# Side-chain changes in a minibinder against an EAL domain

The starting design is an 83-residue minibinder that lays two strands against strands of its target, an EAL domain-containing protein from Gammaproteobacteria.

Target: HEENIPASQLELELTESLLLDATDDTRQQLERLKSLGLTLAMDDFGTGYSSLSYLKKFPIDVIKIDRSFIKDIPDSQDDMEITSAVIAMAHNLKLKVGAEGVESAEQLAFLRRNRCDIGQGYLFDRPS

Starting design: GRRSDSELKFRIAFESPEVLRNAPRIFRNFLRALREVSPELAELFESRSGGADFELEKRRRIDFNDEDGEPKFRDQFVAVFEL

Predicted starting complex, target first:
């Protein structure tokens, strides 16, 4: 029982660059990792759209949108369009999406409106 | 020392800080289980992890599609083992 680890508590984060040299053996090793009950997340997603083939090939569960795309929402129309597109694409691939660096109520509302699954941030100012 | 540019991070999330001290044991149990399915990855993780050392990450999380009706922020206490 001590050797069974609850899946909801454990996450292994990979970067896209780690997968650049990936082989079919890499995919099999990732499947073995998932058999232990952990969540596989791809970090820093959005810095290279060539990742679509990796998302189809590897057993990723969650994509994490890098804070560099979130920090300028709502002021950057480009960042909003990129973020929205990533969320839609991930859902078409049956993946969950996490957004990092959420700092404002406007960013939170945008992500909710676009059906993001998870938001993470360091500190939020709240009306009092 | 810790390195912030690690390409591989093992994270253990807790809802409270008092259980964070379990993080090294949980990581060791994971490595033991991993060795049964991939000795190569277990050796890699063990050699790069610095043992029981981890960084604490305190963050706020919201699950937009949680079964609760109205989403709420939750504090998370995350042990991060950089690999």
């Amino acid at each position: 029982h001590e050797e069974n680890i609850p899946a909801s508590q454990l996450e292994l984060e990979l970067t896209e660059s780690l997968l650049l040299d990936a082989t079919d053996d890499t995919r099999q090793q990732l499947e073995r990792l998932k058999s232990l009950g952990l969540t596989l997340a791809m970090d820093d997603f959005g810095t290279g759209y060539s990742s679509l083939s990796y998302l189809k090939k590897f057993p990723i569960d969650v994509i994490k949108i890098d804070r560099s795309f979130i920090k300028d929402i709502p002021d950057s129309q480009d960042d909003m369009e990129i973020t929205s597109a990533v969320i839609a694409m991930a859902h078409n691939l049956k993946l969950k999406v996490g957004a990092e660096g959420v700092e404002s109520a406007e960013q939170l509302a945008f992500l909710r409106r676009n059906r993001c699954d998870i938001g993470q941030g360091y500190l939020f100012d709240r009306p009092s | 020392g810790r390195r912030s540019d690690s390409e591989l991070k093992f994270r253990i999330a807790f809802e409270s800080p008092e259980v964070l001290r379990n993080a090294p044991r949980i990581f060791r149990n994971f490595l033991r289980a991993l060795r049964e399915v991939s000795p190569e990855l277990a050796e890699l993780f063990e050699s790069r992890s610095g043992g029981a050392d981890f960084e604490l990450e305190k963050r706020r999380r919201i699950d937009f599609n949680d079964e609760d009706g109205e989403p709420k922020f939750r504090d998370q206490f995350v042990a991060v083992f950089e690999l």

The binder's first strand and the residue preceding it form backbone hydrogen bonds along the target's Q9 to T15, while its second strand pairs with the target's G119 and G121. Two binder helices cover the target's L33 and L36, and the binder's F64 lies among the target's L108, L111 and R112.

All structures and binding outcomes here come from computational prediction, not measurement. Each step changes the binder and is compared with the running best, initially the starting design.

## Step 1: R11Q/S38I

The binder's R11 forms a salt bridge with the target's E13, and S38 grazes the target's Q29. Once both are changed, the binder is predicted to grip far more loosely. Q11 keeps only a neutral hydrogen bond to the E13 side chain. I38 reaches the target's Q29 and L33, but the binder's F30 and L34 leave the target's L36. Lost charge pairing and disturbed helix packing may both contribute.

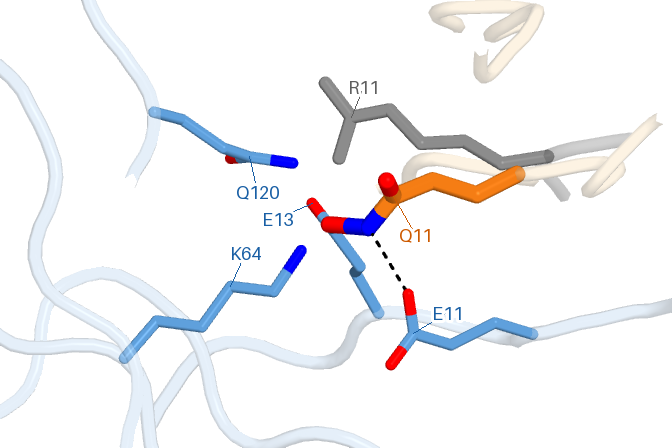
R11Q beside the target's E11, E13 and K64, with the old side chain gray, the new one orange and target residues blue. The close-ups each come from a single predicted structure, whose polar contacts are dashed; a bond that most other predictions lack is treated as absent in the text.

## Step 2: F30K/R61A

The binder's F30 rests against the target's L36 and L38, and R61 against the target's I118 and Q120. In the model, the pair appears to compromise binding severely. No reliable pose emerges, though placing lysine among leucines and shortening residue 61 are both plausible costs.

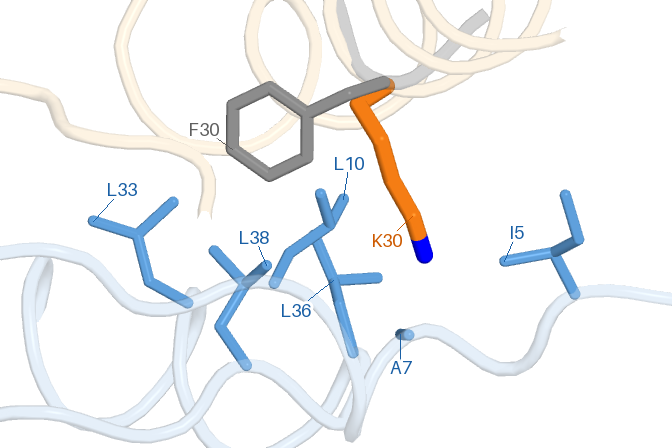
F30K with the target's L33, L36 and L38.

## Step 3: I12F/F45L

The binder's I12 touches the target's L10, while F45 spans the target's L12 and L33. These changes sharply decrease predicted affinity. F12 still meets L10, but L45 has no lasting contact, suggesting that leucine cannot fill the space the ring occupied.

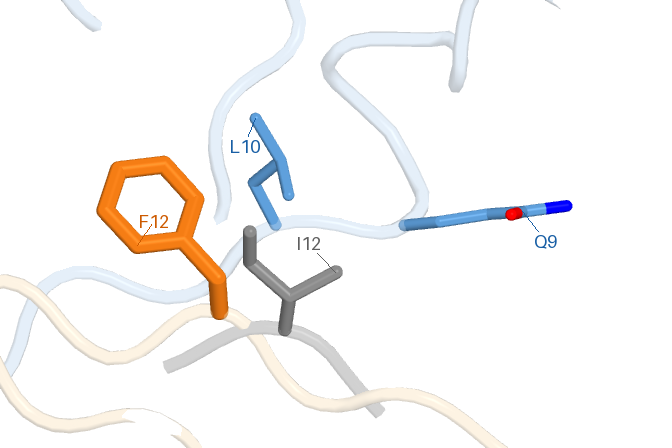
I12F with the target's Q9 and L10.

## Step 4: K9V/F45D

The binder's K9 pairs through its backbone with the target's E13, and F45 covers the target's L12 and L33. With both replaced, the binder is expected to hold much more loosely. Its placement is uncertain, but aspartate would be a poor partner for that nonpolar patch.

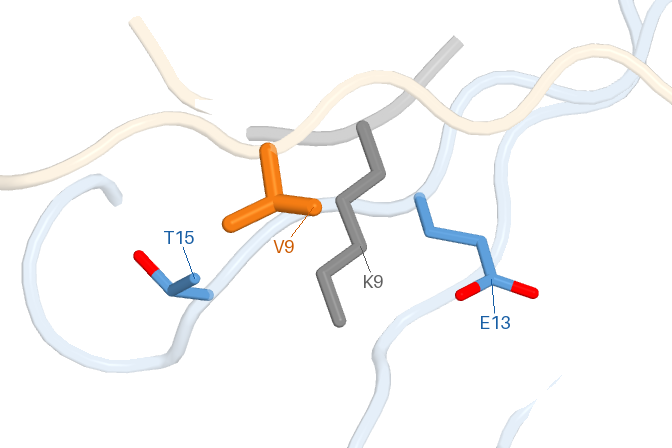
K9V with the target's E13 and T15.

## Step 5: K58M/R60Y

The binder's K58 makes no consistent contact, while R60 pairs with the backbone of the target's G121 and touches its F124. By the prediction, the changes boost binding, and this variant becomes the running best.

M58 lies against the target's L123 and bonds to its backbone. Y60 keeps the G121 pairing, hydrogen-bonds to the backbone of the target's V102, and settles among its Q120, Y122, L123, R126 and P127. The binder's E70 and D75 also gain salt bridges to the target's R112 and R126, respectively. Longer strand pairing and a well-enclosed ring probably help, though the two changes cannot be credited separately.

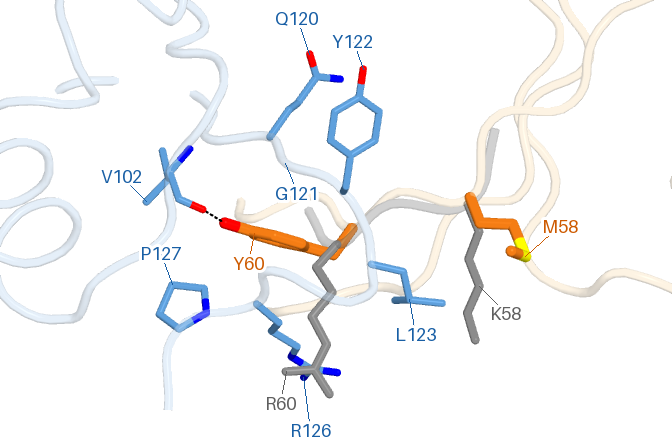
K58M/R60Y with the target's V102, G121, L123, R126 and P127.

## Step 6: L8M/F10N

The binder's L8 sits against the target's L12 and L14, and F10 against its L12 and L38. Replacing them greatly decreases computed affinity. The model finds no dependable arrangement, and a small, polar asparagine probably suits these leucines poorly.

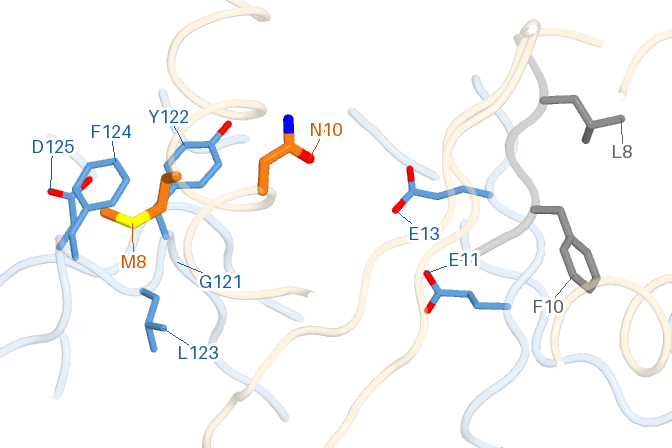
L8M/F10N laid onto the earlier design's pose, with the target's E11, E13 and G121 to D125.

## Step 7: L8I/F10L

The same binder residues, covering the target's L12, L14 and L38, now become isoleucine and leucine. The binder is predicted to grip about as tightly as the running best, which is retained. I8 additionally reaches the target's L18, while L10 keeps the target's L12 but loses L38. Both side chains stay hydrophobic, and gain and loss may balance.

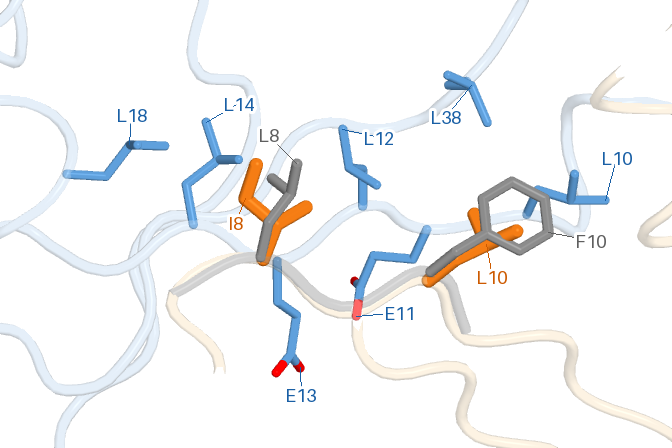
L8I/F10L with the target's L12, L14, L18 and L38.

## Step 8: F14M/P71D

The binder's F14 touches the target's I5, and P71 touches its R112. In the model, the pair appears to compromise binding heavily. Although aspartate might pair with arginine, no trustworthy pose results, leaving the cause unresolved.

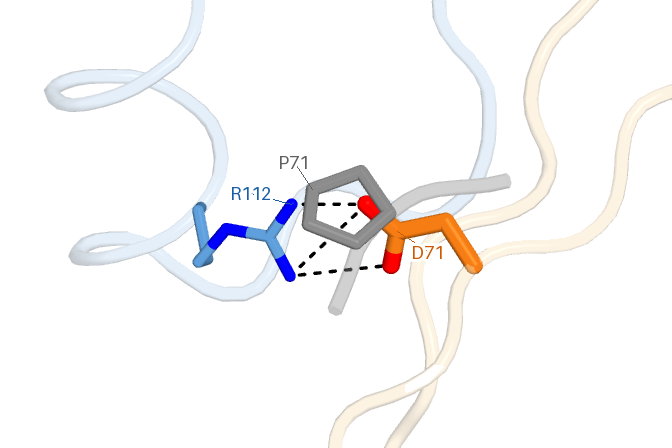
P71D with the target's R112.

## Step 9: N22F/F64W

The binder's N22 has no stable partner. F64 sits among the target's L108, L111, R112 and C116 to G119, with a backbone bond to D117. The changes increase predicted affinity and join K58M/R60Y in the running best.

F22 covers the target's I5 and P6, while the binder's V19 gains the target's P6 and F14 shifts to the target's S8. W64 keeps all its predecessor's partners. New nonpolar cover near the target's N-terminus, a fuller pocket around tryptophan, or both could explain the gain.

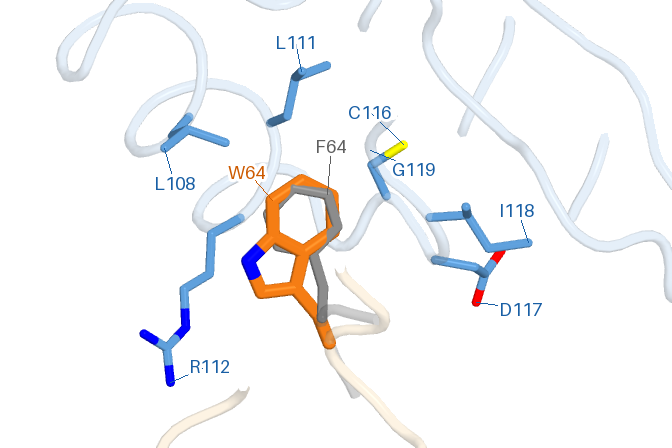
F64W with the target's L108, L111, R112 and C116 to G119.

## Step 10: A13I/I62V

The binder's A13 pairs with the backbone of the target's Q9, while I62 pairs with and rests on the target's G119. With both changed, the modelled grip is looser. I13 adds contact with the target's Q9 and E11, but V62 bonds to the target's D117 instead, and the binder's M58 loses the target's L123. The second strand seems to have slipped.

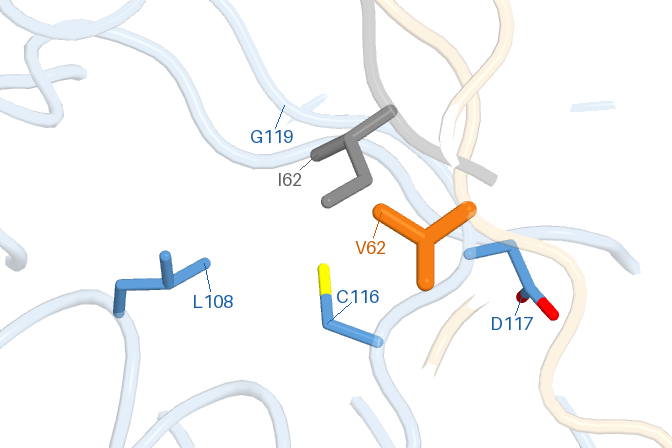
I62V with the target's L108, D117 and G119.

## Step 11: R11I/I62V

The binder's R11 now forms salt bridges with the target's E11 and E13, and I62 lies on its G119. The computation suggests that this pair compromises binding. I11 touches the glutamates without complementing their charge, and V62 loses G119, only brushing the target's D117. Either loss could matter.

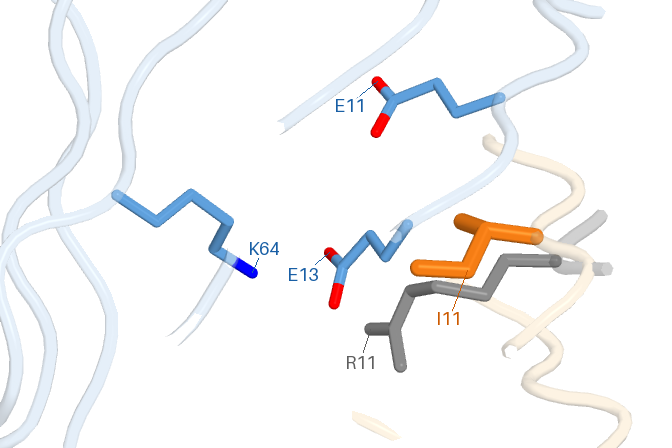
R11I with the target's E11, E13 and K64.

## Step 12: S6R/F10L

The binder's S6 skims the target's T15, and F10 contacts the target's L10, L12 and L38. Changing them decreases predicted affinity. R6 finds no regular partner, and the new leucine keeps only the target's L12. F10L was tolerated alongside L8I, so the cost may come from R6, the missing compensation from I8, or the altered background.

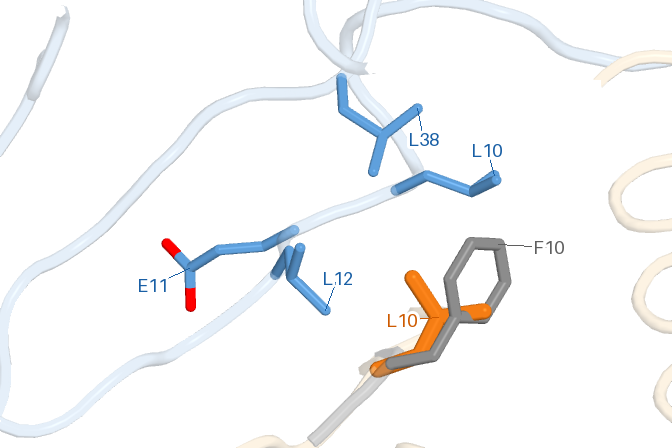
F10L with the target's L10, L12 and L38.

## Step 13: L41A/Y60M

The binder's L41 meets the target's Q29 and L33, while Y60 fills the site between the target's V102 and P127. Once they are replaced, the binder is expected to hold more loosely. Both new side chains make only glancing contact, and the binder's M58 leaves the target's L123. Alanine probably lacks reach, while methionine offers neither tyrosine's ring nor its hydroxyl.

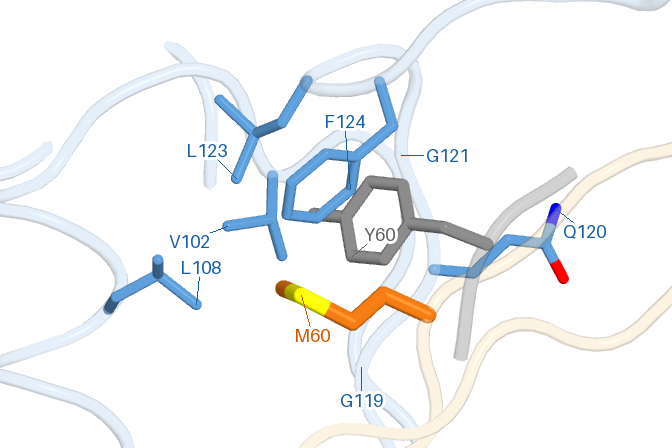
Y60M with the target's V102, Q120, G121 and L123.

## Step 14: F45I/F73W

The binder's F45 covers the target's L12 and L33, and F73 lies against its L108, R126 and P127. The pair appears to compromise modelled binding badly. I45 loses contact, as leucine did, again suggesting a need for the ring. W73 keeps L108 but trades its other partners for the target's F124, which may also be costly.

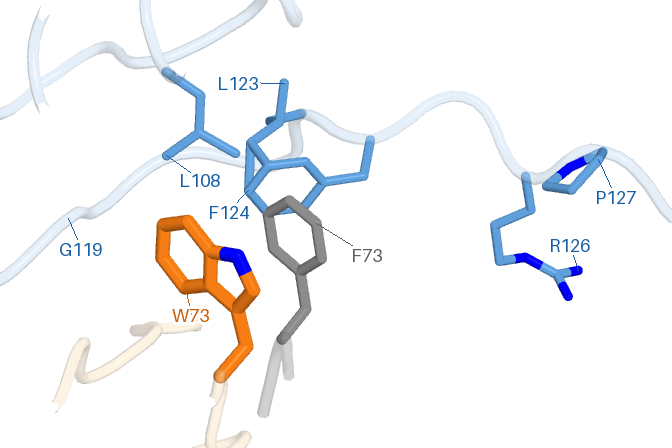
F73W with the target's L108, F124, R126 and P127.

## Step 15: E7D/S38P

The binder's E7 bonds to the target's T15 backbone and S17 and touches its L18, while S38 just reaches the target's R32. These changes greatly decrease computed affinity. D7 bonds to T15 but loses S17 and L18, probably because it is shorter. P38 meets the target's Q29, though proline may strain the binder's loop.

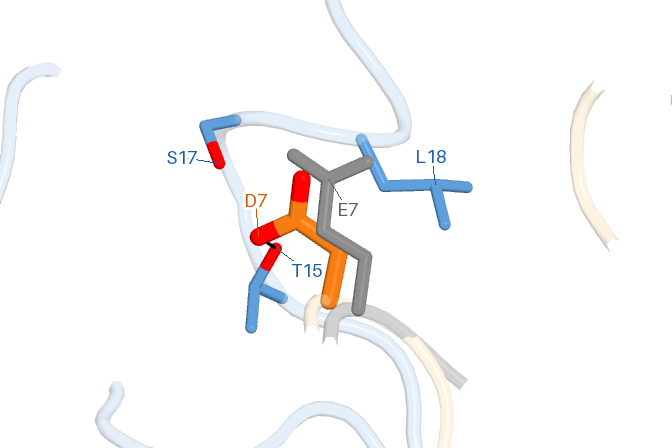
E7D with the target's T15, S17 and L18.

## Step 16: I62V/D63A

The binder's I62 pairs with the target's G119, and D63 lightly touches its D117 and I118. With both shortened, the predicted grip is far looser. V62 keeps the pairing and A63 stays peripheral, yet the binder's M58 leaves the target's L123 and Y60 loses its bond to the target's V102. The effect seems to spread along the strand.

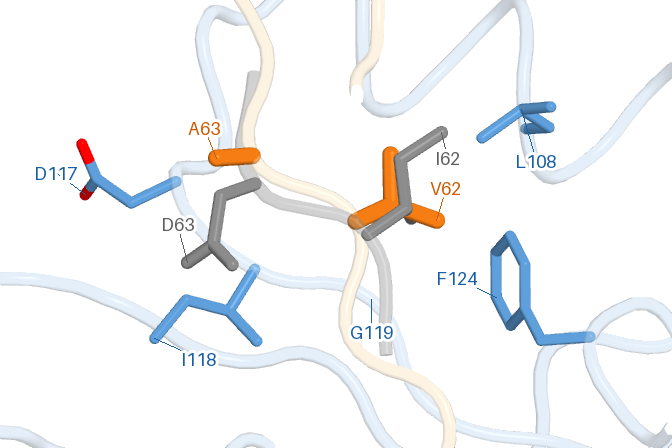
I62V/D63A with the target's D117, I118, G119 and F124.

## Step 17: L8F/Y60H

The binder's L8 contacts the target's L12 and L14, while Y60 bonds to the target's V102 and G121. By the prediction, the changes compromise binding. F8 adds the target's L18, but the binder's E7 loses the target's S17. H60 keeps G121 and bonds to the target's R126, yet misses V102, suggesting that a smaller ring cannot stand in for tyrosine.

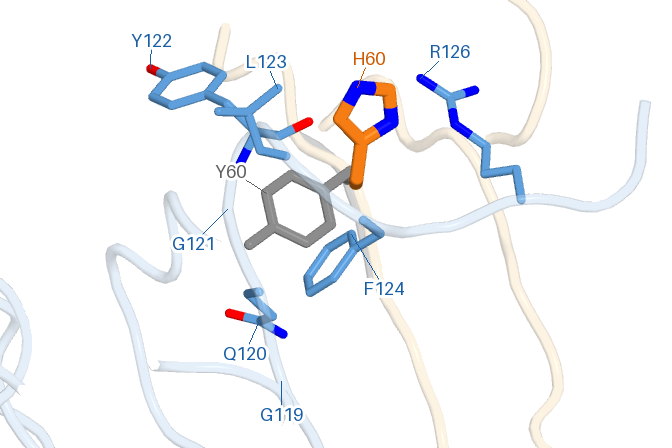
Y60H with the target's G121, Y122, F124 and R126.

## Step 18: R11E/R61M

The binder's R11 pairs with the target's E11 and E13, and R61 lies along its I118 and Q120. Replacing them sharply decreases predicted affinity. The new glutamate faces like charges, making repulsion a likely contributor. M61 keeps only Q120, and the binder's M58 again loses the target's L123.

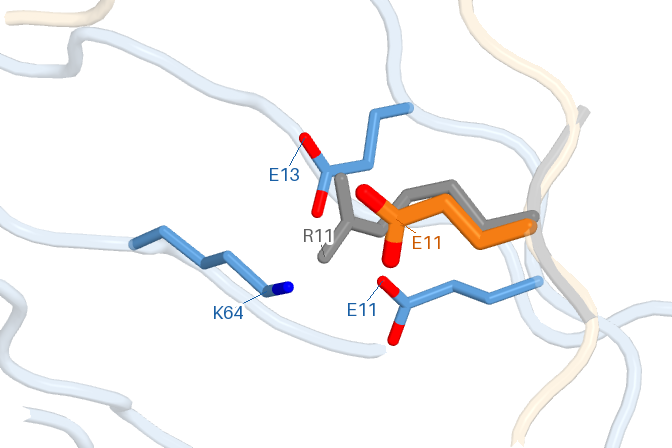
R11E with the target's E11, E13 and K64.

## Step 19: F10Y/F14G

The binder's F10 nestles among the target's L10, L12 and L38, and F14 touches its S8. With both changed, the binder is expected to grip much more loosely. No credible pose is obtained, but a hydroxyl among leucines and a flexible glycine in the strand could each be disruptive.

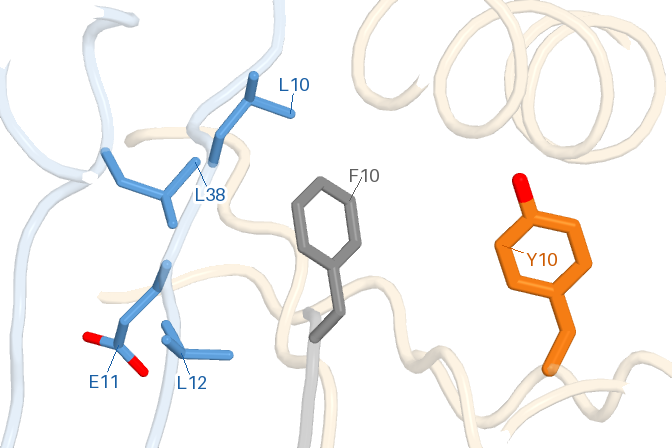
F10Y laid onto the earlier design's pose, with the target's L10, L12 and L38.

## The final design

The best design overall carries N22F/K58M/R60Y/F64W. It is predicted to bind far better than the starting design, with a confidently modelled interface.

Final design: GRRSDSELKFRIAFESPEVLRFAPRIFRNFLRALREVSPELAELFESRSGGADFELEMRYRIDWNDEDGEPKFRDQFVAVFEL

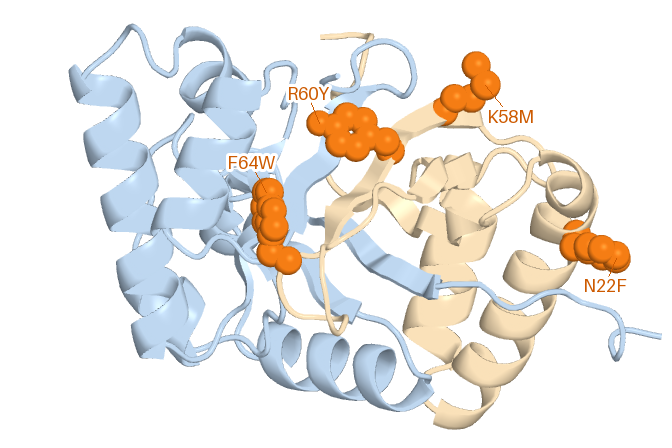
The final complex, with the target pale blue, the binder pale orange and side chains that differ from the start as orange spheres.

## What the target wants from a binder

The predictions favor backbone pairing along two target segments, Q9 to T15 and D117 to L123. Because changes came in pairs, preferences at single positions remain inferences.

Along the first segment, they favor binder E7 reaching the target's S17, hydrophobic side chains at binder positions 8 and 10 over the target's leucines, and R11 opposite the target's E11 and E13. On the binder's helices, F22 suits the target's I5 and P6, while F30, L41 and F45 cover the nonpolar surface around the target's L33.

Along the second segment, they favor binder M58 against the target's L123, Y60 reaching the target's V102 backbone, I62 on the target's G119, and a large aromatic at binder position 64 beside the target's L108 and L111.

They disfavor polar or charged groups against the target's leucines, loss of the positive charge at binder position 11, and smaller side chains at binder positions 45, 60 and 62. A new local contact is not enough on its own, and often comes with losses elsewhere along the paired strands.